# Side-chain replacements in a minibinder against RecX

The target was regulatory protein RecX from Alcaligenaceae.

Target sequence: MATFNRRPPSAARAGRRTANPDDEFETLAQSRDDAAAPSRPGRTLKARAVGYLSRREYSRLELARKLQPYAEEGDDIEAVLDDLQREGWLSNARFAQSLAHRRAPRQGASRIVQELKQQGVADDQVAELREQLRATEYARALAVWQKRFGEKPADRAAYARQARFLAGRGFAHDVIRRILGGGDDELD

Starting binder sequence: MSESEERLKFEFLRKFRKKIEEYGGEDSEEVLREFRRELKEAGISEEEAKRLRELAKLLLEYLKKQ

A model of the two together, with the target as the first chain:
């Protein structure tokens, strides 16, 4: 066999290969008709977006990126996102809280803020969440440090290794210094 | 208030997805009837319940056609 049946799926596969075609006159380039016709259940960008949102929160930007490979001529990703946002299914605020909750046990505020910005969360929402994350950062960093090391560094080389680990997790320098004990000369 | 309500409604859709995955997508009519019952028992307004059922149908069709 010169060519297997492994063609890339076309947009037409999305809807017409199932329940719809049983009584149609011509099933043909459903992909083209689908682009011009009202959206069909299961093949639309909105249906795919709901599929993603049913698993977790997304930012508007992240969801747009996930839909882009599946958009066909005539599709309007922004209109789909506007609908979902208006209906309350898409929320950058909920996404930001969800991401922070998942990341905070192991990461410092700077790493979490970087990811929020990369996913298109607005500056005012990022700033608000940054303050919340900073308020708990010492306790969170201490827990991470205790689990990984558990003993203060005995020399400069150990200090550098432990500091690099915590900095790589995005914990602030002032927090790292408090944990590792720059301590003889400081209040704490 | 509005954020908590949206999250609660969203959890119904997530529960629906898990049920479809658990049953392999074959008992979709039964799962959809159960979803409708749960929305009514939770006291969700008829307008919101209709919207949620429409989204659940979209999700079901998407999952069946993957």
């Amino acid at each position: 066999m010169a060519t297997f049946n492994r063609r890339p799926p076309s947009a037409a596969r999305a809807g017409r290969r199932t329940a719809n075609p049983d009584d149609e006159f011509e099933t043909l380039a459903q992909s083209r008709d689908d682009a011009a016709a009202p959206s069909r259940p299961g093949r639309t960008l909105k249906a795919r977006a709901v599929g993603y949102l049913s698993r977790r929160e997304y930012s508007r930007l992240e969801l747009a990126r996930k839909l882009q490979p599946y958009a066909e001529e005539g599709d309007d990703i922004e209109a789909v996102l506007d609908d979902l946002q208006r209906e309350g299914w898409l929320s950058n605020a909920r996404f930001a809280q969800s991401l922070a909750h998942r990341r905070a046990p192991r990461q410092g505020a700077s790493r979490i803020v970087q990811e929020l910005k990369q996913q298109g969360v607005a500056d005012d929402q990022v700033a608000e969440l940054r303050e919340q994350l900073r308020a708990t950062e010492y306790a969170r960093a201490l827990a991470v440090w205790q689990k990984r090391f558990g003993e203060k560094p005995a020399d400069r080389a150990a200090y550098a290794r432990q500091a690099r680990f915590l900095a790589g997790r995005g914990f602030a320098h002032d927090v790292i210094r408090r944990i590792l004990g720059g301590g003889d000369d400081e209040l704490d | 208030m509005s954020e908590s309500e949206e999250r609660l409604k969203f959890e119904f859709l997530r529960k629906f997805r898990k049920k479809i995955e658990e049953y392999g997508g074959e008992d979709s009519e039964e799962v959809l009837r159960e979803f409708r019952r749960e929305l009514k028992e939770a006291g969700i307004s008829e307008e919101e319940a209709k919207r949620l059922r429409e989204l659940a149908k979209l999700l079901l069709e998407y999952l069946k056609k993957q």

All structures and binding effects were computed rather than measured, and may be mistaken.

## 1. K9Q

Binding was evaluated for K9Q, which was predicted neither to help nor to hurt, so the starting design remained the baseline (the best design so far). In binder helix 1, K9 had grazed target W89, whereas Q9 packed against it. The pose shifted, and new contacts, including a salt bridge from binder E61 to target R43, may have been offset by a lost hydrogen bond from binder Y62 to target R48.

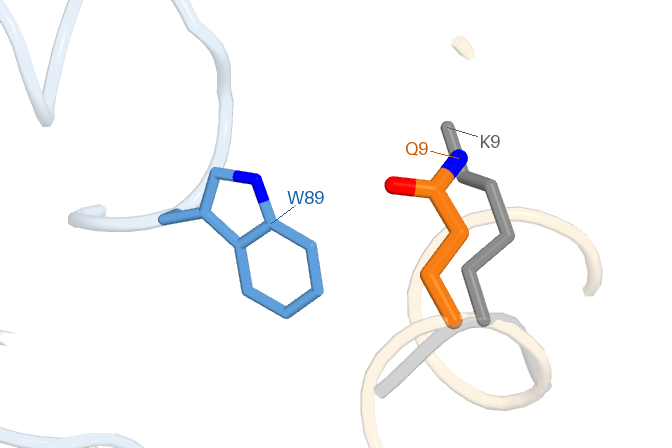
K9Q beside target W89, old binder overlaid on the new pose, with the old side chain gray, the new one orange and target residues blue. Only one of the repeated predictions is pictured each time, with dashes for its possible hydrogen bonds; some don't hold up in repeat predictions, and the text doesn't count them.

## 2. F10I

F10I was predicted to be strongly affinity-enhancing and entered the baseline. In helix 1, F10 had lain against target L53, E57 and W89; I10 contacted W89 and R94. The pose shifted, and binder R14 gained hydrogen bonds to the target backbone at L53 and R56. The smaller, branched side chain may have let the helix settle more favorably.

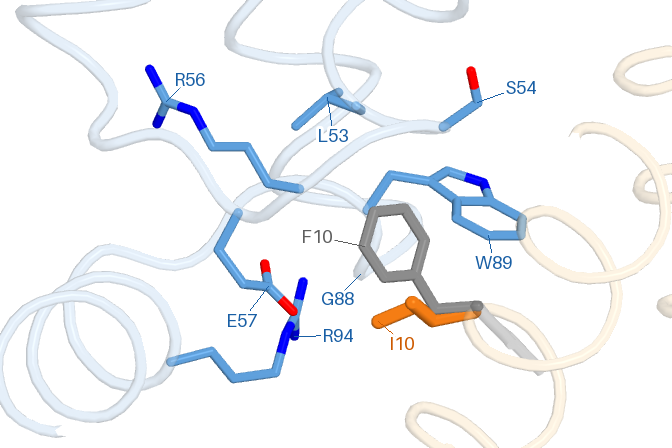
F10I with target L53, E57, W89 and R94.

## 3. E6D+R17Q+L55A+L58R

When E6D+R17Q+L55A+L58R was introduced, predicted binding declined sharply. No reliable pose emerged, leaving only the former contacts to interpret. Binder R17 had hydrogen-bonded to target G51 and S54, while in helix 3, L55 had covered target W89 and L58 had met P41, K46 and A47. Shrinking one leucine and placing a positive charge near target K46 were plausible liabilities.

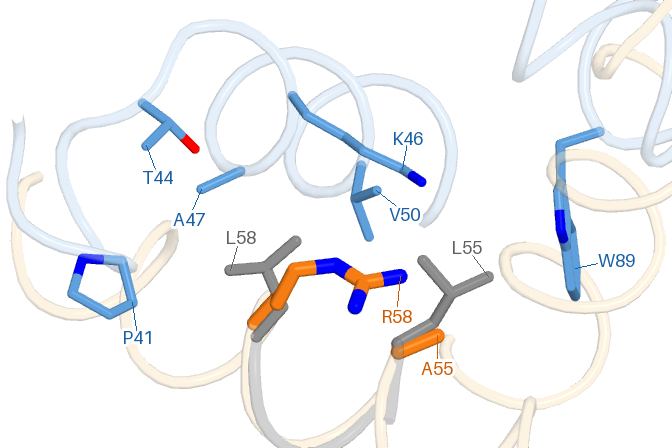
L58R and L55A overlaid on the baseline pose, near target P41, K46, A47 and W89.

## 4. K9E+I10M+R14H

Predicted affinity following K9E+I10M+R14H decreased greatly, and the complex could not be modelled with confidence. Binder K9 and I10 had both rested on target W89, and R14 had paired with target E57 besides bonding to the backbone. Histidine may have lacked the reach for those bonds, but its effect was not isolated.

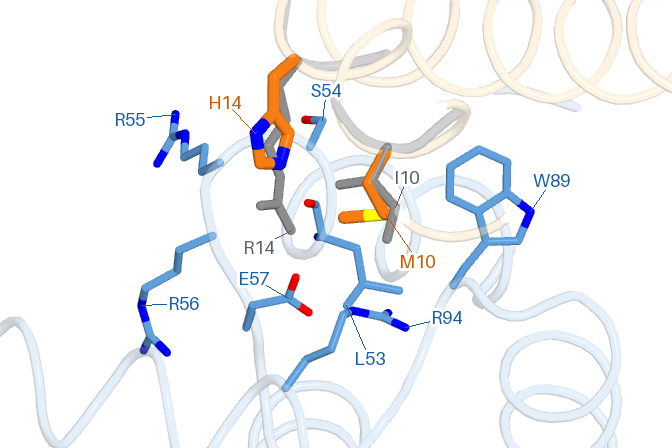
R14H and I10M overlaid on the baseline pose, near target L53, R56, E57 and W89.

## 5. E6Y+L59E+E61T

Next to the baseline, E6Y+L59E+E61T was predicted to bind far worse, with no dependable pose. Binder E6 had formed a salt bridge with target R94, and E61 had been peripheral. L59, in helix 3, had packed against target V50 and S54, where a partly buried carboxylate would probably be costly.

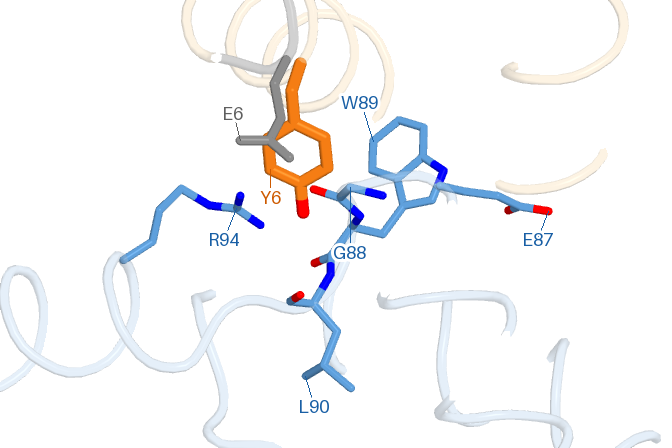
E6Y overlaid on the baseline pose, near target G88, W89 and R94.

## 6. E6A+R17E+L55G+Y62W

Binding was evaluated for E6A+R17E+L55G+Y62W, which hurt it severely in the prediction and left the pose uncertain. Binder Y62 had lain along target A47, R48 and G51, hydrogen-bonding to R48. Tryptophan lacked its hydroxyl, glutamate could not donate the hydrogen bonds of binder R17, and glycine removed packing on target W89 while possibly weakening helix 3. Any could have contributed.

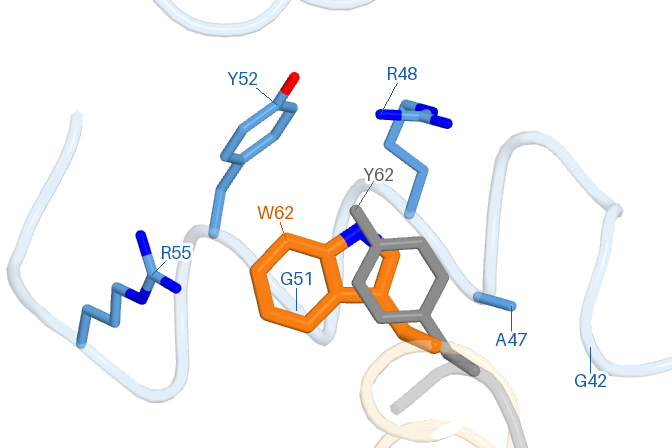
Y62W overlaid on the baseline pose, near target A47, R48 and G51.

## 7. L13F+F35Y+L52M+L55M

L13F+F35Y+L52M+L55M was predicted to be affinity-enhancing, and all four replacements were carried forward. Binder F13 in helix 1 and M55 in helix 3 kept the leucines' contacts with target W89, and each also reached V50. Binder M52 still met W89, and position 35 in helix 2 remained without a steady target contact. Fuller coverage of the nonpolar V50/W89 patch was a likely explanation.

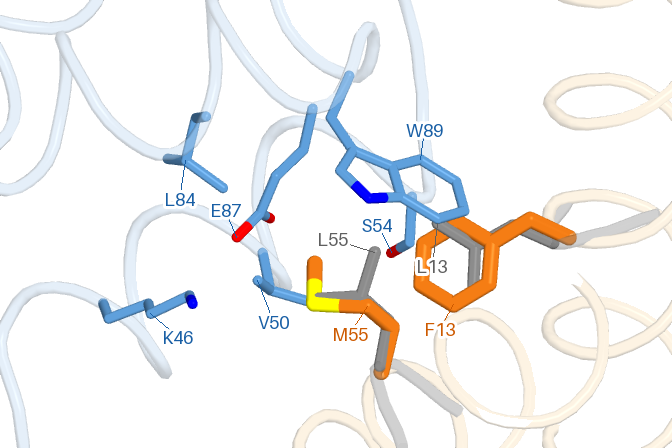
L55M and L13F with target V50, S54 and W89, old binder overlaid on the new pose.

## 8. E6M+D27N+K65A

With E6M+D27N+K65A in the baseline, predicted binding improved, and the set was retained. Binder position 6, in helix 1, traded its salt bridge with target R94 for packing on G88 and W89. In helix 3, A65 kept contact with target G42 while removing a positive charge near target R40. Binder loop position 27 made no steady contact. Added nonpolar packing and reduced repulsion may have outweighed binder K9's lost contacts with target E87 and W89.

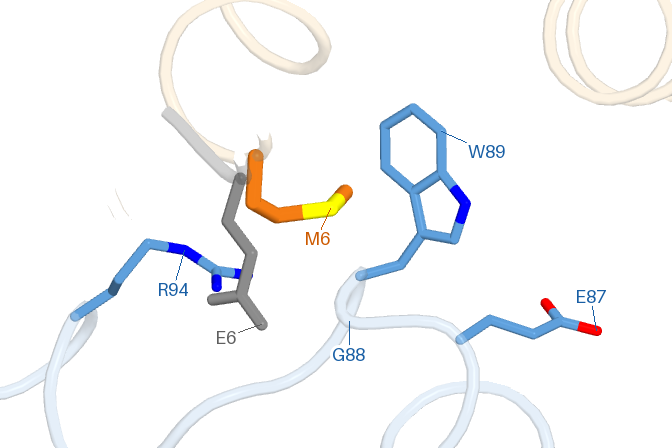
E6M with target G88, W89 and R94.

## 9. M1L+K9S+F13L+E61L

Modelled affinity following M1L+K9S+F13L+E61L decreased, and the candidate was dropped. Binder S9 packed on target W89, but L13 no longer reached V50, and L61 lost the glutamate's contact with P41. The pose shifted, also separating binder M52 from target W89. This was consistent with a preference for phenylalanine at position 13, without establishing it.

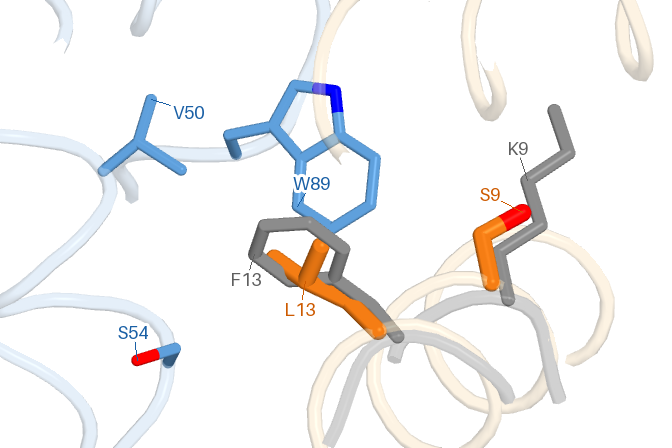
F13L and K9S with target V50, S54 and W89, old binder overlaid on the new pose.

## 10. F13Y+R14F+R17K+E61F

Relative to the baseline, F13Y+R14F+R17K+E61F was expected to bind much more weakly, and no trustworthy pose was found. Binder R14 and R17 had hydrogen-bonded along target residues G51 to R56. Phenylalanine could donate no such bonds and lysine offered fewer, while binder Y13 added a hydroxyl to a ring that had faced nonpolar target residues.

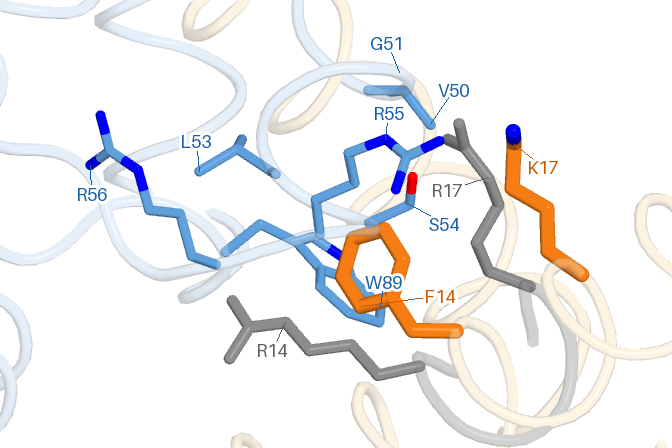
R17K and R14F overlaid on the baseline pose, near target G51, L53, S54 and R56.

## 11. M1V+K9R+E21D+Q66M

Binding was evaluated for M1V+K9R+E21D+Q66M, which had no clear predicted effect and was not adopted. In binder helix 1, D21 preserved the salt bridge with target R55, and R9 only brushed W89, as lysine had. The binder's terminal residues gave up marginal contacts that apparently mattered little.

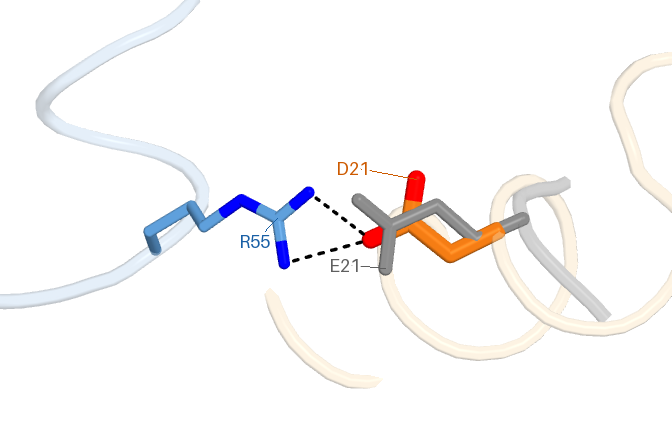
E21D beside target R55.

## 12. R14Q

R14Q was predicted to be affinity-neutral, and arginine was kept. Binder Q14 retained the hydrogen bond to the target L53 backbone and the packing on S54, but lost the R56 hydrogen bond and the E57 salt bridge. A hydrogen-bond donor therefore seemed sufficient here, even without a charge.

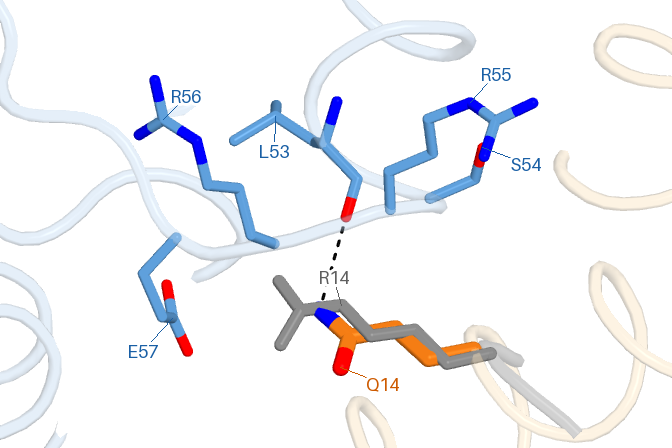
R14Q with target L53, S54, R56 and E57.

## 13. R14Y+R17V+E21P+A65I

When R14Y+R17V+E21P+A65I was introduced, computed binding declined steeply, and the binder could not be placed reliably. Valine could not reproduce binder R17's hydrogen bonds to target G51 and S54, and proline may have distorted helix 1. Binder I65 also added bulk where alanine had met target G42.

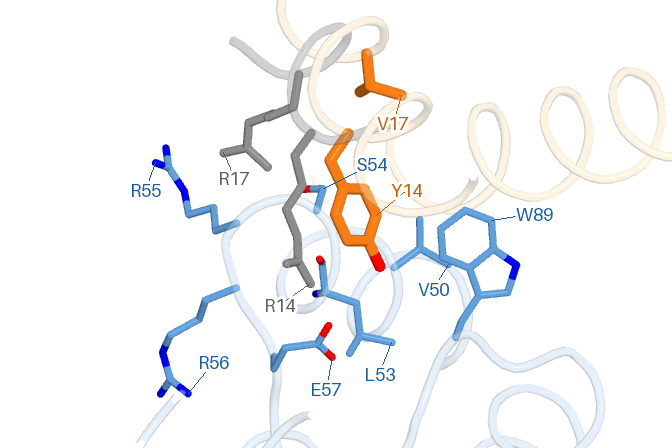
R14Y and R17V overlaid on the baseline pose, near target L53, S54, R55 and E57.

## 14. R7M+R14I+E61R+Y62S

Predicted affinity following R7M+R14I+E61R+Y62S fell far below the baseline, without a credible pose. Binder R7 had hardly contacted the target. More plausible causes were the loss of a donor at binder position 14 and of the Y62 ring that had covered target A47, R48 and G51.

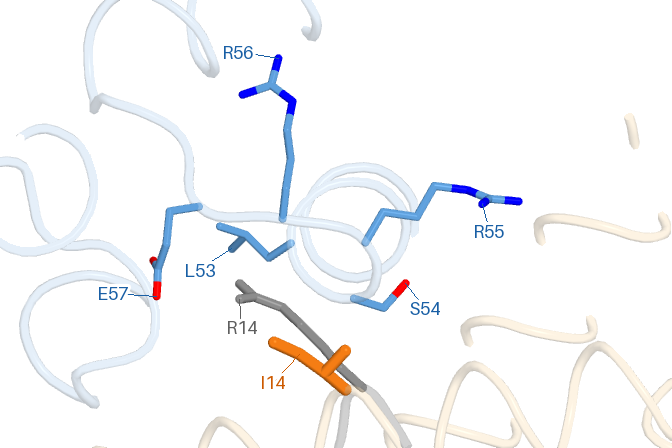
R14I overlaid on the baseline pose, near target L53, R56 and E57.

## 15. R17K+M52W+L59F+Y62F

Compared with the baseline, R17K+M52W+L59F+Y62F was predicted to bind far worse, and its pose was unresolved. Larger rings at binder positions 52 and 59 may have crowded target W89 and S54, respectively. Binder F62 also lacked the hydroxyl available to target R48, and K17 lacked arginine's multiple donors.

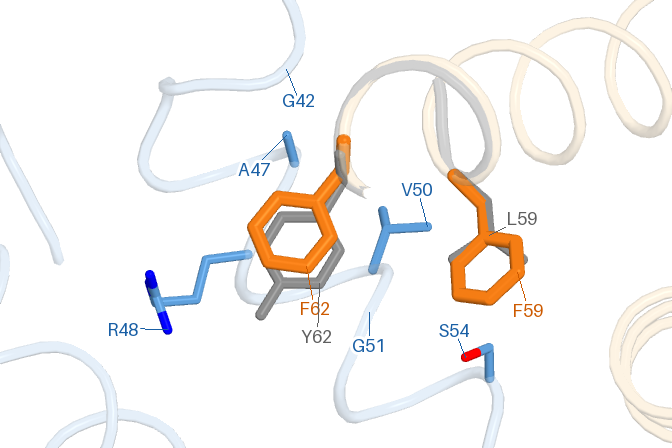
Y62F and L59F overlaid on the baseline pose, near target R48, G51 and S54.

## 16. E21L

Binding was evaluated for E21L, which left the prediction essentially unchanged and was not kept. The salt bridge to target R55 disappeared, as did binder R17's hydrogen bond to target G51 and binder M52's contact with target W89. These losses did not explain the neutral result, which suggested that the salt bridge was dispensable.

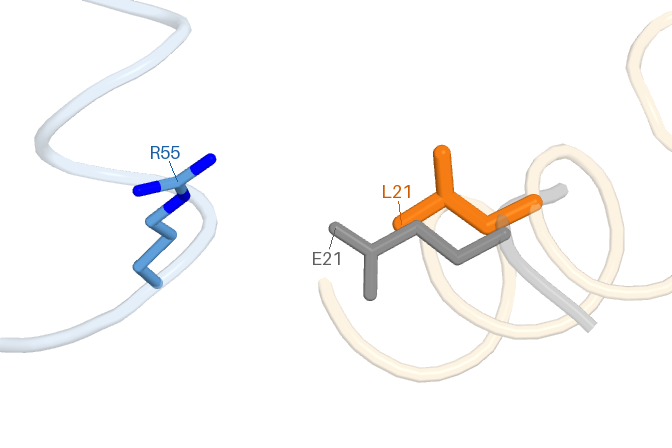
E21L beside target R55.

## 17. I10R+E21H+M55L+L59I

I10R+E21H+M55L+L59I was predicted to be strongly affinity-reducing and gave no convincing pose. Binder I10 had packed between target W89 and R94, where arginine would bring bulk and a like charge. Reverting binder M55 to leucine may also have uncovered target V50, although no single cause was isolated.

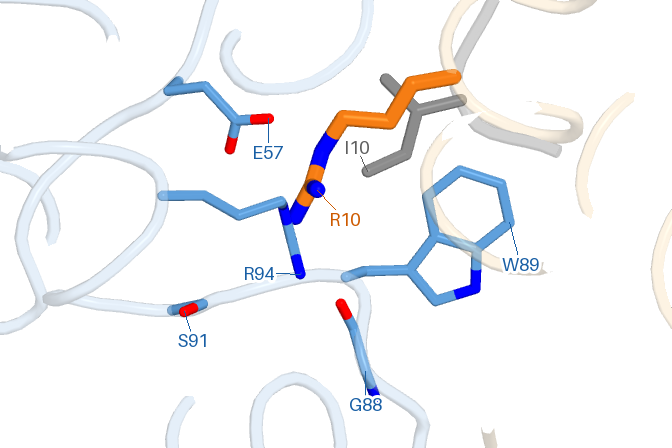
I10R overlaid on the baseline pose, near target W89 and R94.

## Final design and target preferences

The best design was candidate 8, which carried E6M+F10I+L13F+D27N+F35Y+L52M+L55M+K65A. It had a confidently modelled interface and was predicted to bind far better than the starting binder.

Final binder sequence: MSESEMRLKIEFFRKFRKKIEEYGGENSEEVLREYRRELKEAGISEEEAKRMREMAKLLLEYLKAQ

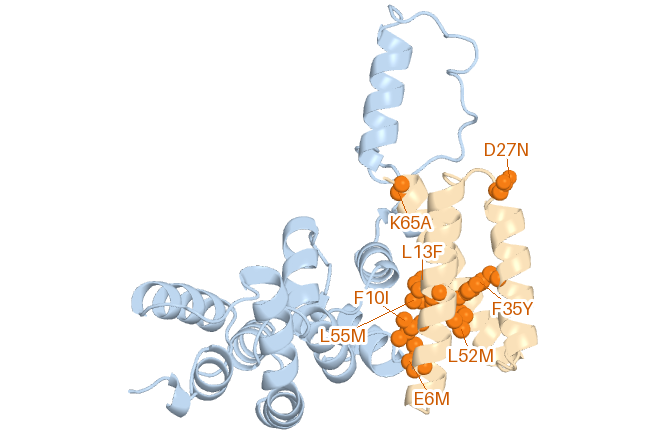
The final complex, with the target pale blue, the binder pale orange and side chains differing from the start as orange spheres.

The predictions favored nonpolar coverage of target W89 and V50 from binder helices 1 and 3. Isoleucine over phenylalanine at binder position 10 was the only gain traced to one replacement. F13 and methionines at binder positions 6, 52 and 55 completed this cluster, supported only as parts of combined changes.

Along the target stretch from P41 to R56, the favored binder kept a hydrogen-bond donor at position 14 (arginine or glutamine), arginine at 17, leucines at 58 and 59, tyrosine at 62 and a small, uncharged residue at 65. Every candidate altering position 17, 58, 59 or 62 was predicted to bind far worse, though always alongside other replacements. Binder positions 9 and 21 were more tolerant, and the salt bridges to target R55 and E57 each appeared optional.

The predictions disfavored combinations that put charges at binder positions 10, 58 or 59, truncated the side chains at 55 or 62, introduced glycine or proline into the contacting helices, or stripped the donors facing the target backbone.